Substitutions in an antibody Fv designed against a bacterial DUF302 domain-containing protein

Target sequence: MAGVKQAEGIVTRSSRYGFTETLDRLESALQRRQLEIFARFDHSGAAHRVGLTMPDTQVVVFGSPKAGTPLMLASPSVALELPLRILVADEDGHAVVTYLSPASLADRFGVPGDLVKNIAGIDKIVDDVVA

Starting Fv sequence: VH: EVQLVESGGGLIQPGGSLRLSCAASGLTVSDESLSWVRQAPGKGLEWVSVIYVKDVTLYADSVKGRFTISRDNSKNTLYLQMNSLRAEDTAVYYCARLFDDDQSWGQGTLVTVSS VL: DIQMTQSPSSLSASVGDRVTITCQASQDIDDNVNWYQQKPGKAPKLLIYDATKLHTGVPSRFSGSGSGTDFTFTISSLQPEDIATYYCQQGLLMPGTFGQGTRLEIK

The two are predicted to dock like this:
């Protein structure tokens, strides 16, 4: 972030918790909503495996076919950005949570406004996770 | 003022077909996500089908394969084609705009499926 | 599918009473609950959306609360014109699932 503006439509939230606890809270919030975790990208773990160091960093890929399928039927190119993702990273002992705003995704891919609600729940998930 | 007016209901034998119409004014059907919701006599509300903007359609499992939602933009009208009708399809059928905070419902049209 | 379990199925109350109806979702749906009033022979009327927000023109005696899985609809002081059937609906995923309804009568 030093010397570079944050990309349009990226939401960044500070967590009250450390990296591991923030991830545990995210998994719990997704489970309560019966959302599937499709993948995890452990970037800091991958860096370590090749002899490099970076702050703790993981991306969680999650969703529901019921939520996402109508969007992809309406605007097929949106499949590039679905399922949704949440980035959790350590910043000086505190977790930072980052994700793409639903409104920005919808605008970028021409998703009809009435379908954006299907993916808008990520805002509430992150609210729960960081509180 | 938005108005939705259903028509085409009536008495039909099991296995028969009907097409319901919903004439719209005060909105453009091509710009809206529109639904059919039904209510059997003395029973609760049951969502039946939706057509989204760009004509993406979804159906309740109970009607999938038998019912088809569509619209004719030149007539500003929503349709529900109902085939292979069963006694349990007997209901008042409402067309509705349900995706905003400012919802609109029609008055309903009765479909009775009986021998 | 998200199930909405509404309670009670019917109730009787006197004018002026506080009336409470509850709705339970089968999963966490945040605040994505709508409440409807339906009078005999009429289409449903939206009263409350997003669990707590009054739809335009709805009297302030109607209110909603809850988040997650447990939701409550309240009439603070029952009026004679409130005789109706009330439905909750989950608004998280289309098609929106309705509760089975609560028939409200005046004693």
């Amino acid at each position: 972030m030093a010397g570079v503006k944050q990309a349009e439509g990226i939401v960044t939230r500070s967590s009250r918790y450390g990296f591991t606890e923030t991830l545990d809270r995210l998994e719990s919030a997704l489970q309560r909503r019966q959302l599937e975790i499709f993948a995890r990208f452990d970037h800091s773990g991958a860096a370590h495996r090749v002899g490099l160091t970076m702050p703790d960093t993981q991306v969680v890929v999650f969703g529901s076919p019921k939520a996402g399928t109508p969007l992809m039927l309406a605007s097929p190119s949106v499949a590039l950005e679905l399922p949704l993702r949440i980035l959790v990273a350590d910043e000086d002992g505190h977790a930072v949570v980052t994700y793409l705003s639903p409104a920005s995704l919808a605008d970028r891919f021409g998703v009809p406004g009435d379908l954006v609600k299907n993916i808008a729940g990520i805002d509430k998930i992150v609210d729960d996770v960081v509180a | 003022e938005v108005q939705l007016v259903e028509s085409g209901g009536g008495l039909i034998q099991p296995g028969g077909s009907l097409r319901l119409s919903c004439a719209a004014s005060g909105l453009t059907v091509s710009d809206e996500s529109l639904s059919w919701v039904r209510q059997a006599p003395g029973k609760g509300l049951e969502w039946v089908s939706v057509i989204y903007v760009k004509d993406v359609t979804l159906y309740a499992d109970s009607v999938k394969g038998r019912f088809t939602i569509s619209r004719d933009n030149s007539k500003n009208t929503l349709y529900l084609q109902m085939n292979s009708l069963r006694a349990e399809d007997t209901a008042v059928y409402y067309c509705a705009r349900l995706f905003d905070d400012d919802q609109s419902w029609g008055q309903g049209t009765l479909v009775t499926v009986s021998s | 599918d998200i199930q909405m379990t509404q309670s009670p199925s019917s109730l009787s109350a006197s004018v002026g009473d506080r009336v409470t109806i509850t709705c339970q979702a089968s999963q966490d749906i945040d605040d994505n609950v709508n409440w409807y009033q339906q009078k005999p022979g009429k289409a449903p009327k939206l009263l409350i959306y997003d669990a707590t927000k009054l739809h335009t023109g709805v009297p302030s005696r109607f209110s909603g609360s809850g988040s997650g899985t447990d939701f409550t609809f309240t009439i603070s002081s029952l009026q004679p014109e409130d005789i109706a059937t009330y439905y909750c609906q989950q608004g998280l995923l289309m098609p929106g699932t309705f509760g089975q309804g609560t028939r409200l009568e005046i004693k």

The site on the DUF302 protein was mostly helical. The heavy chain (HC) covered a nonpolar patch (P70, L73, A74, P112 and L115) and the acidic D114, while the light chain (LC) met the basic R32, R33, K66, K117 and K124. Binder residues carry an HC or LC prefix and are numbered sequentially along each chain; unprefixed residues are the target's. All structures and substitution effects were inferred from computational predictions rather than measured.

The first variant combined HC Y52E and HC F99Q. Both original rings lay against D114, and the tyrosine also touched L115. The variant was predicted to leave the binder far less able to bind the target. No reliable pose emerged, but a carboxylate beside D114 may have been repelled.

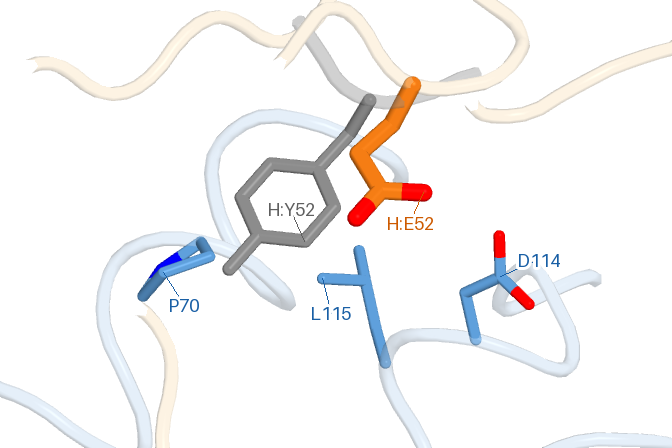
HC Y52E near P70, D114 and L115, with the old side chain gray, the new one orange and target residues blue. Throughout, dashed lines are the polar contacts of just the one model drawn; the description keeps to bonds found in a majority of the models.

HC Y52I replaced the same tyrosine, while HC V56H replaced a valine resting on P70, L73 and A74. The computed effect was much weaker binding. The Fv could not be placed with confidence; polar histidine may have suited the nonpolar patch poorly, although its effect was not isolated.

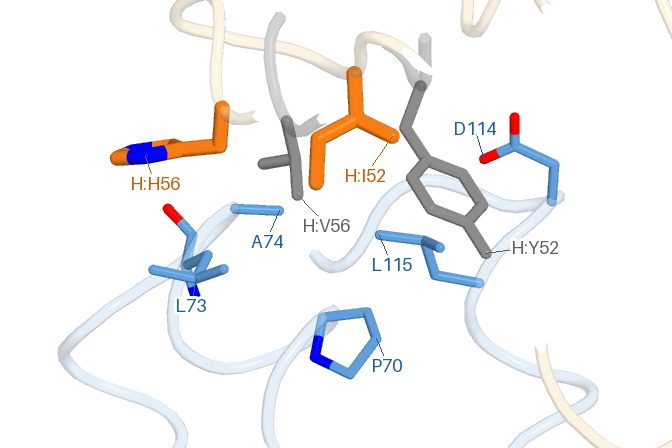
HC V56H and HC Y52I near target P70, L73, A74, D114 and L115.

HC S33R replaced a serine hydrogen-bonded to D114, and LC L93H a leucine touching A67. The pair appeared to leave predicted affinity far lower. The binding geometry was uncertain. Arginine can pair with aspartate, but it may have been too large for the serine's space.

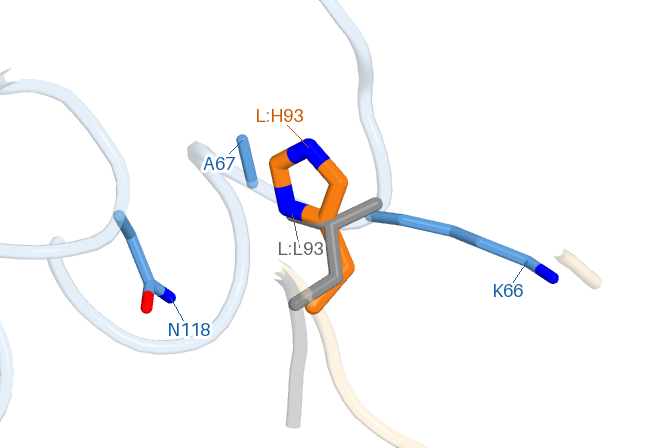
LC L93H near target K66, A67 and N118.

HC F99L removed the ring beside D114, and LC D30T removed an aspartate that formed a salt bridge with R33 and touched K124. Following these substitutions, the binder was expected to bind much less tightly. New contacts could not be assigned, but losing a negative charge among basic residues was a plausible cause.

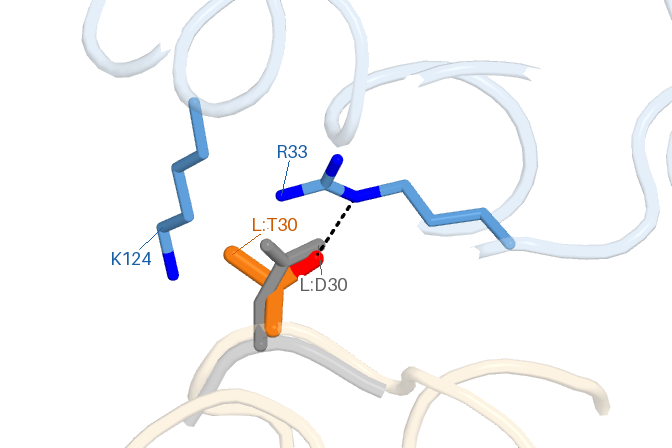
LC D30T near target R33 and K124.

HC Y52M changed the tyrosine over D114 and L115, and LC G91W a glycine whose backbone hydrogen-bonded to K117. This variant was predicted to be about as able to bind as the parent sequence, which was retained. Methionine kept both contacts, and tryptophan preserved the backbone bond while leaning against K117. Flexible methionine may have stood in for the ring, or a loss and a gain may have cancelled.

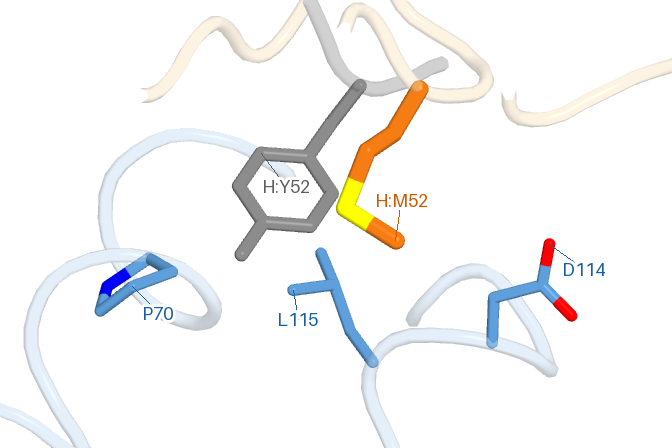
HC Y52M near target P70, D114 and L115.

LC D28W and LC D30Y replaced two aspartates, the former paired with R32 and R33 and the latter with R33. Both also lay near the like-charged D128. The modelled effect was that binding became far weaker. No dependable complex resulted. The salt bridges probably outweighed any repulsion from D128, though the bulky rings may also have fitted badly.

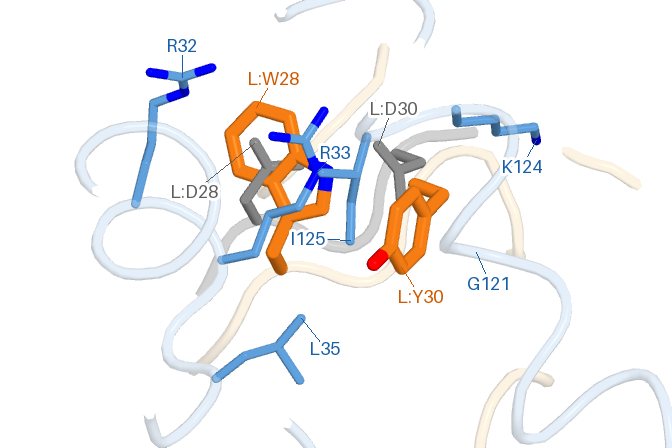
LC D28W and LC D30Y near target R32, R33 and K124.

LC L93I altered the leucine on A67, and LC M94N a methionine with no consistent target contact. Together they appeared to leave predicted affinity higher, and this variant became the parent sequence. Isoleucine reached K66 and N118 as well as A67, whereas asparagine made no lasting contact. Branching nearer the backbone may have improved the fit, but neither substitution was tested alone.

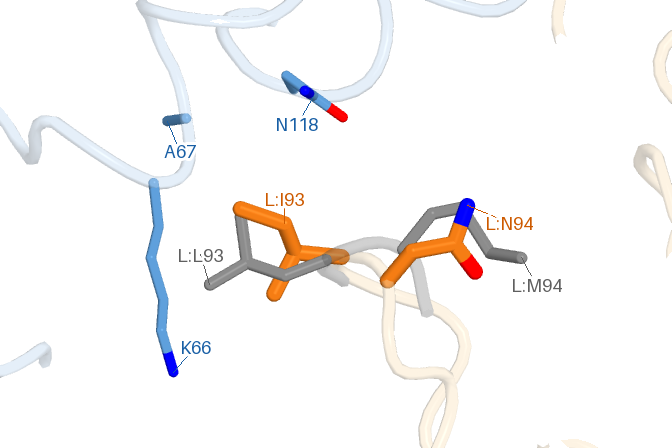
LC L93I and LC M94N with target K66, A67 and N118.

On this background, HC Y52I again changed the residue over D114 and L115, alongside LC G96Y at a glycine without stable target contacts. Following these changes, the binder was expected to bind less tightly than the parent sequence. Isoleucine kept L115 but lost D114, and the new tyrosine found no regular partner. The shorter side chain may have been unable to span both target residues.

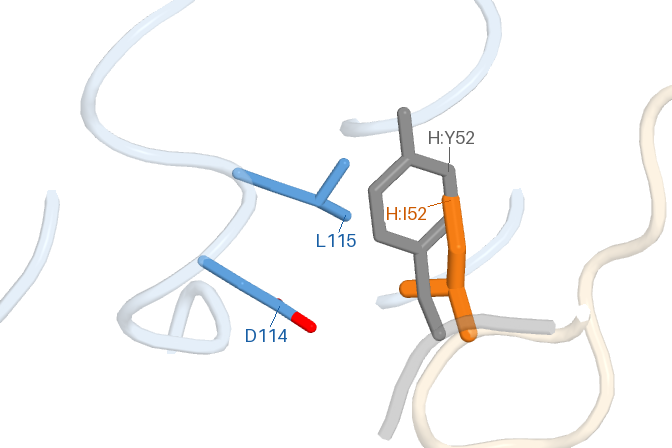
HC Y52I near target D114 and L115.

HC Y52R was paired with HC L58Y, replacing the same tyrosine and a leucine that touched P70. The variant was predicted to be far less able to bind. Its placement was unresolved. Arginine's charge may have been unwelcome beside L115 despite the nearby D114, or the new ring may have crowded P70.

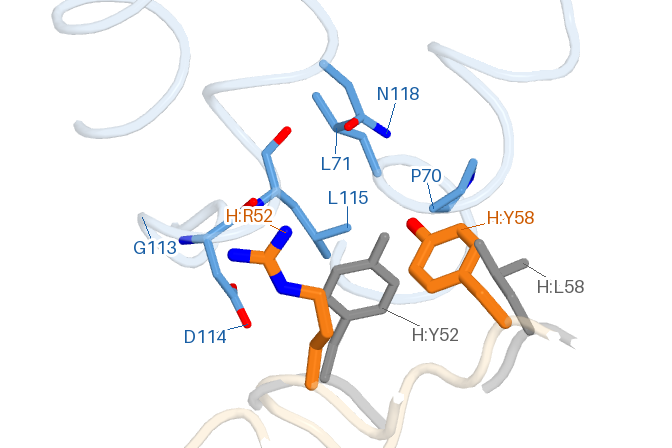
HC Y52R and HC L58Y, laid onto the parent sequence's pose, near target P70, L71, D114 and L115.

LC D30Q and LC D31Q neutralized one aspartate bridged to R33 and another that by now only grazed K124. The expected effect was much weaker binding. No trustworthy pose was obtained, but the result suggested that polar amides could not replace negative charge on this basic surface.

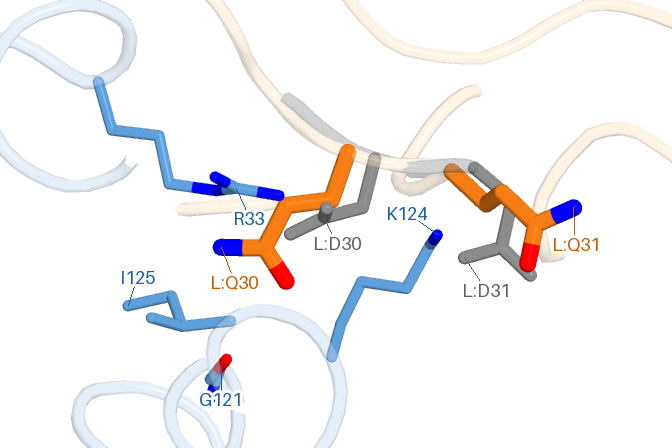
LC D30Q and LC D31Q near target R33, G121, K124 and I125.

HC S33G removed the serine hydrogen-bonded to D114, and HC Y52I the ring against D114 and L115. Computed affinity came out far lower. The model did not settle on a binding mode; trimming both side chains may have left D114 poorly supported.

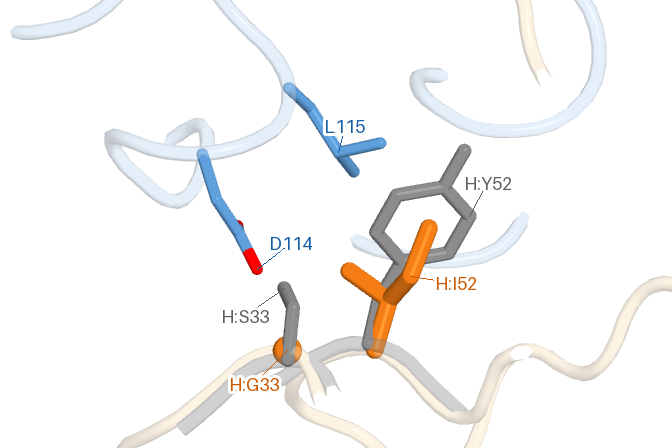
HC S33G and HC Y52I near target D114 and L115.

HC V53T changed a valine that touched P112 and hydrogen-bonded to D114 through its backbone, while HC Q103H changed a residue with no persistent target contact. Following these substitutions, the binder was predicted to bind more tightly, and both were carried forward. Threonine kept the valine's contacts and added packing and another hydrogen bond with D114. Elsewhere, HC D100 gained a salt bridge to K117. Adding a hydroxyl while keeping valine's shape probably suited this partly polar spot, although an indirect contribution from the histidine could not be excluded.

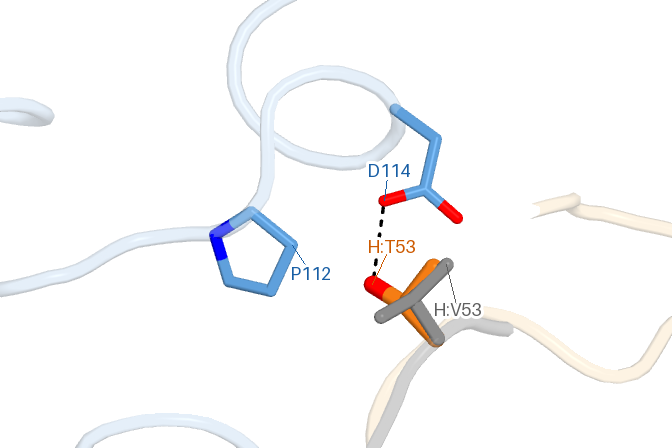
HC V53T near target P112 and D114.

HC S33G and HC Y52I were then applied to the new parent sequence, in which the serine simply rested against D114 and the tyrosine still covered D114 and L115. The variant was again predicted to be far less able to bind. It yielded no clear pose, suggesting that HC T53 could not compensate for the two losses.

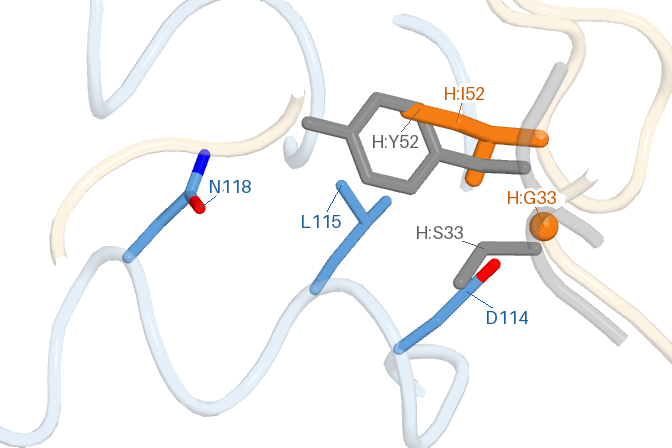
HC S33G and HC Y52I near target D114, L115 and N118.

HC L58I altered the leucine on P70, and HC F99S the phenylalanine on D114. The modelled effect was that binding became neither appreciably stronger nor weaker, and the parent sequence was kept. Isoleucine only brushed P70, and serine had no sustained contact. Both original contacts therefore seemed dispensable here, hinting that the earlier HC F99 variants had suffered mainly from their accompanying substitutions.

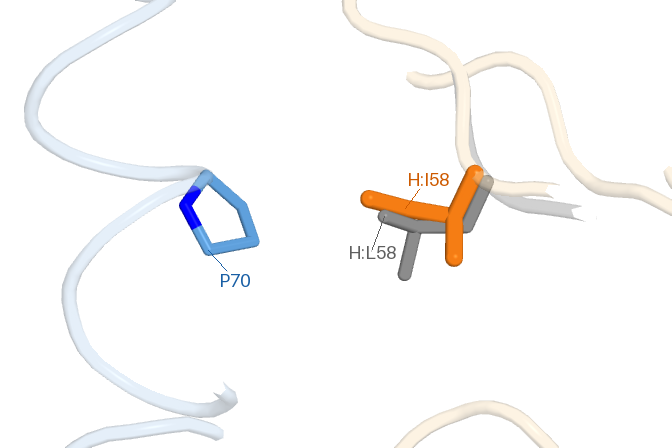
HC L58I near target P70.

HC Y52W enlarged the ring over D114 and L115, and HC K54R replaced a lysine that touched A74 and P112 and hydrogen-bonded to the G110 backbone. The pair appeared to leave predicted affinity far lower. Both positions kept their contacts; tryptophan added P70, arginine added hydrogen bonds to S75 and the A74 backbone, and LC Q27 gained packing against R33. However, HC L58 lost P70, LC I93 lost A67, and the salt bridge from HC D100 to K117 disappeared. The larger side chains may have shifted the Fv, trading overall fit for local contacts.

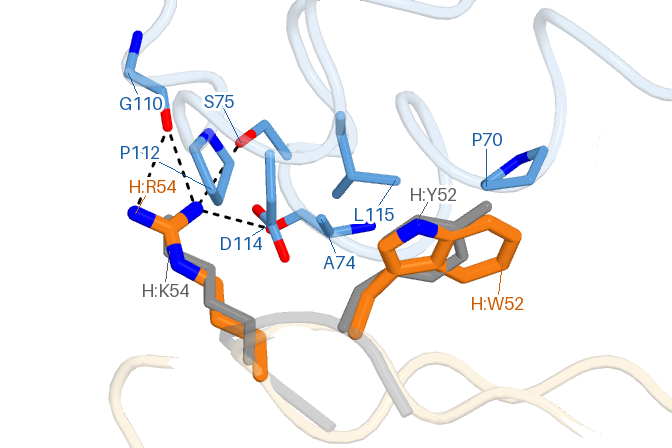
HC Y52W and HC K54R near target P70, A74, S75, G110, P112, D114 and L115.

The best design carried HC V53T, HC Q103H, LC L93I and LC M94N. It was predicted to bind far better than the starting Fv, with moderate confidence in the modelled interface.

Final Fv sequence: VH: EVQLVESGGGLIQPGGSLRLSCAASGLTVSDESLSWVRQAPGKGLEWVSVIYTKDVTLYADSVKGRFTISRDNSKNTLYLQMNSLRAEDTAVYYCARLFDDDHSWGQGTLVTVSS VL: DIQMTQSPSSLSASVGDRVTITCQASQDIDDNVNWYQQKPGKAPKLLIYDATKLHTGVPSRFSGSGSGTDFTFTISSLQPEDIATYYCQQGLINPGTFGQGTRLEIK

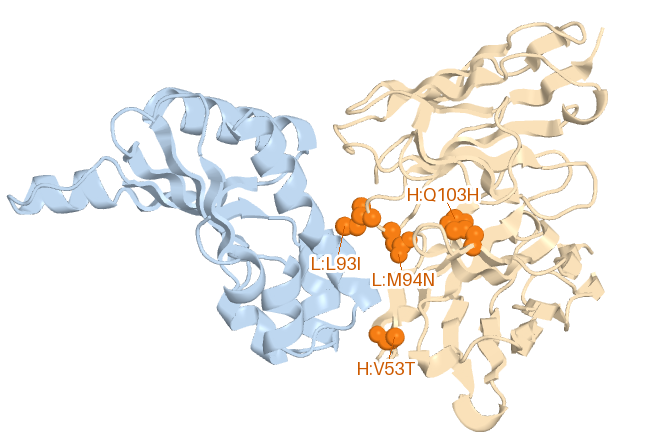
The final complex, with the target pale blue, the binder pale orange and side chains that differ from the start as orange spheres.

Overall, the predictions favored close packing and hydrogen bonding around D114, with serine at HC 33, tyrosine at HC 52 and threonine at HC 53. The best design also kept HC K54 and the nonpolar HC V56 against the patch around A74, and placed a branched hydrophobic residue at LC 93 against K66 and A67. On the basic surface, the predictions favored aspartates at LC 28 and LC 30 facing R32 and R33, with further salt bridges from LC D1 to K66 and HC D100 to K117. HC 58 and HC 99 seemed less demanding. Because substitutions came in pairs, individual preferences remained inferences, but the predictions argued against neutralizing the LC aspartates near R33, putting histidine on the nonpolar contacts, replacing HC S33 with glycine or arginine, and giving HC 52 a charged, beta-branched or larger side chain.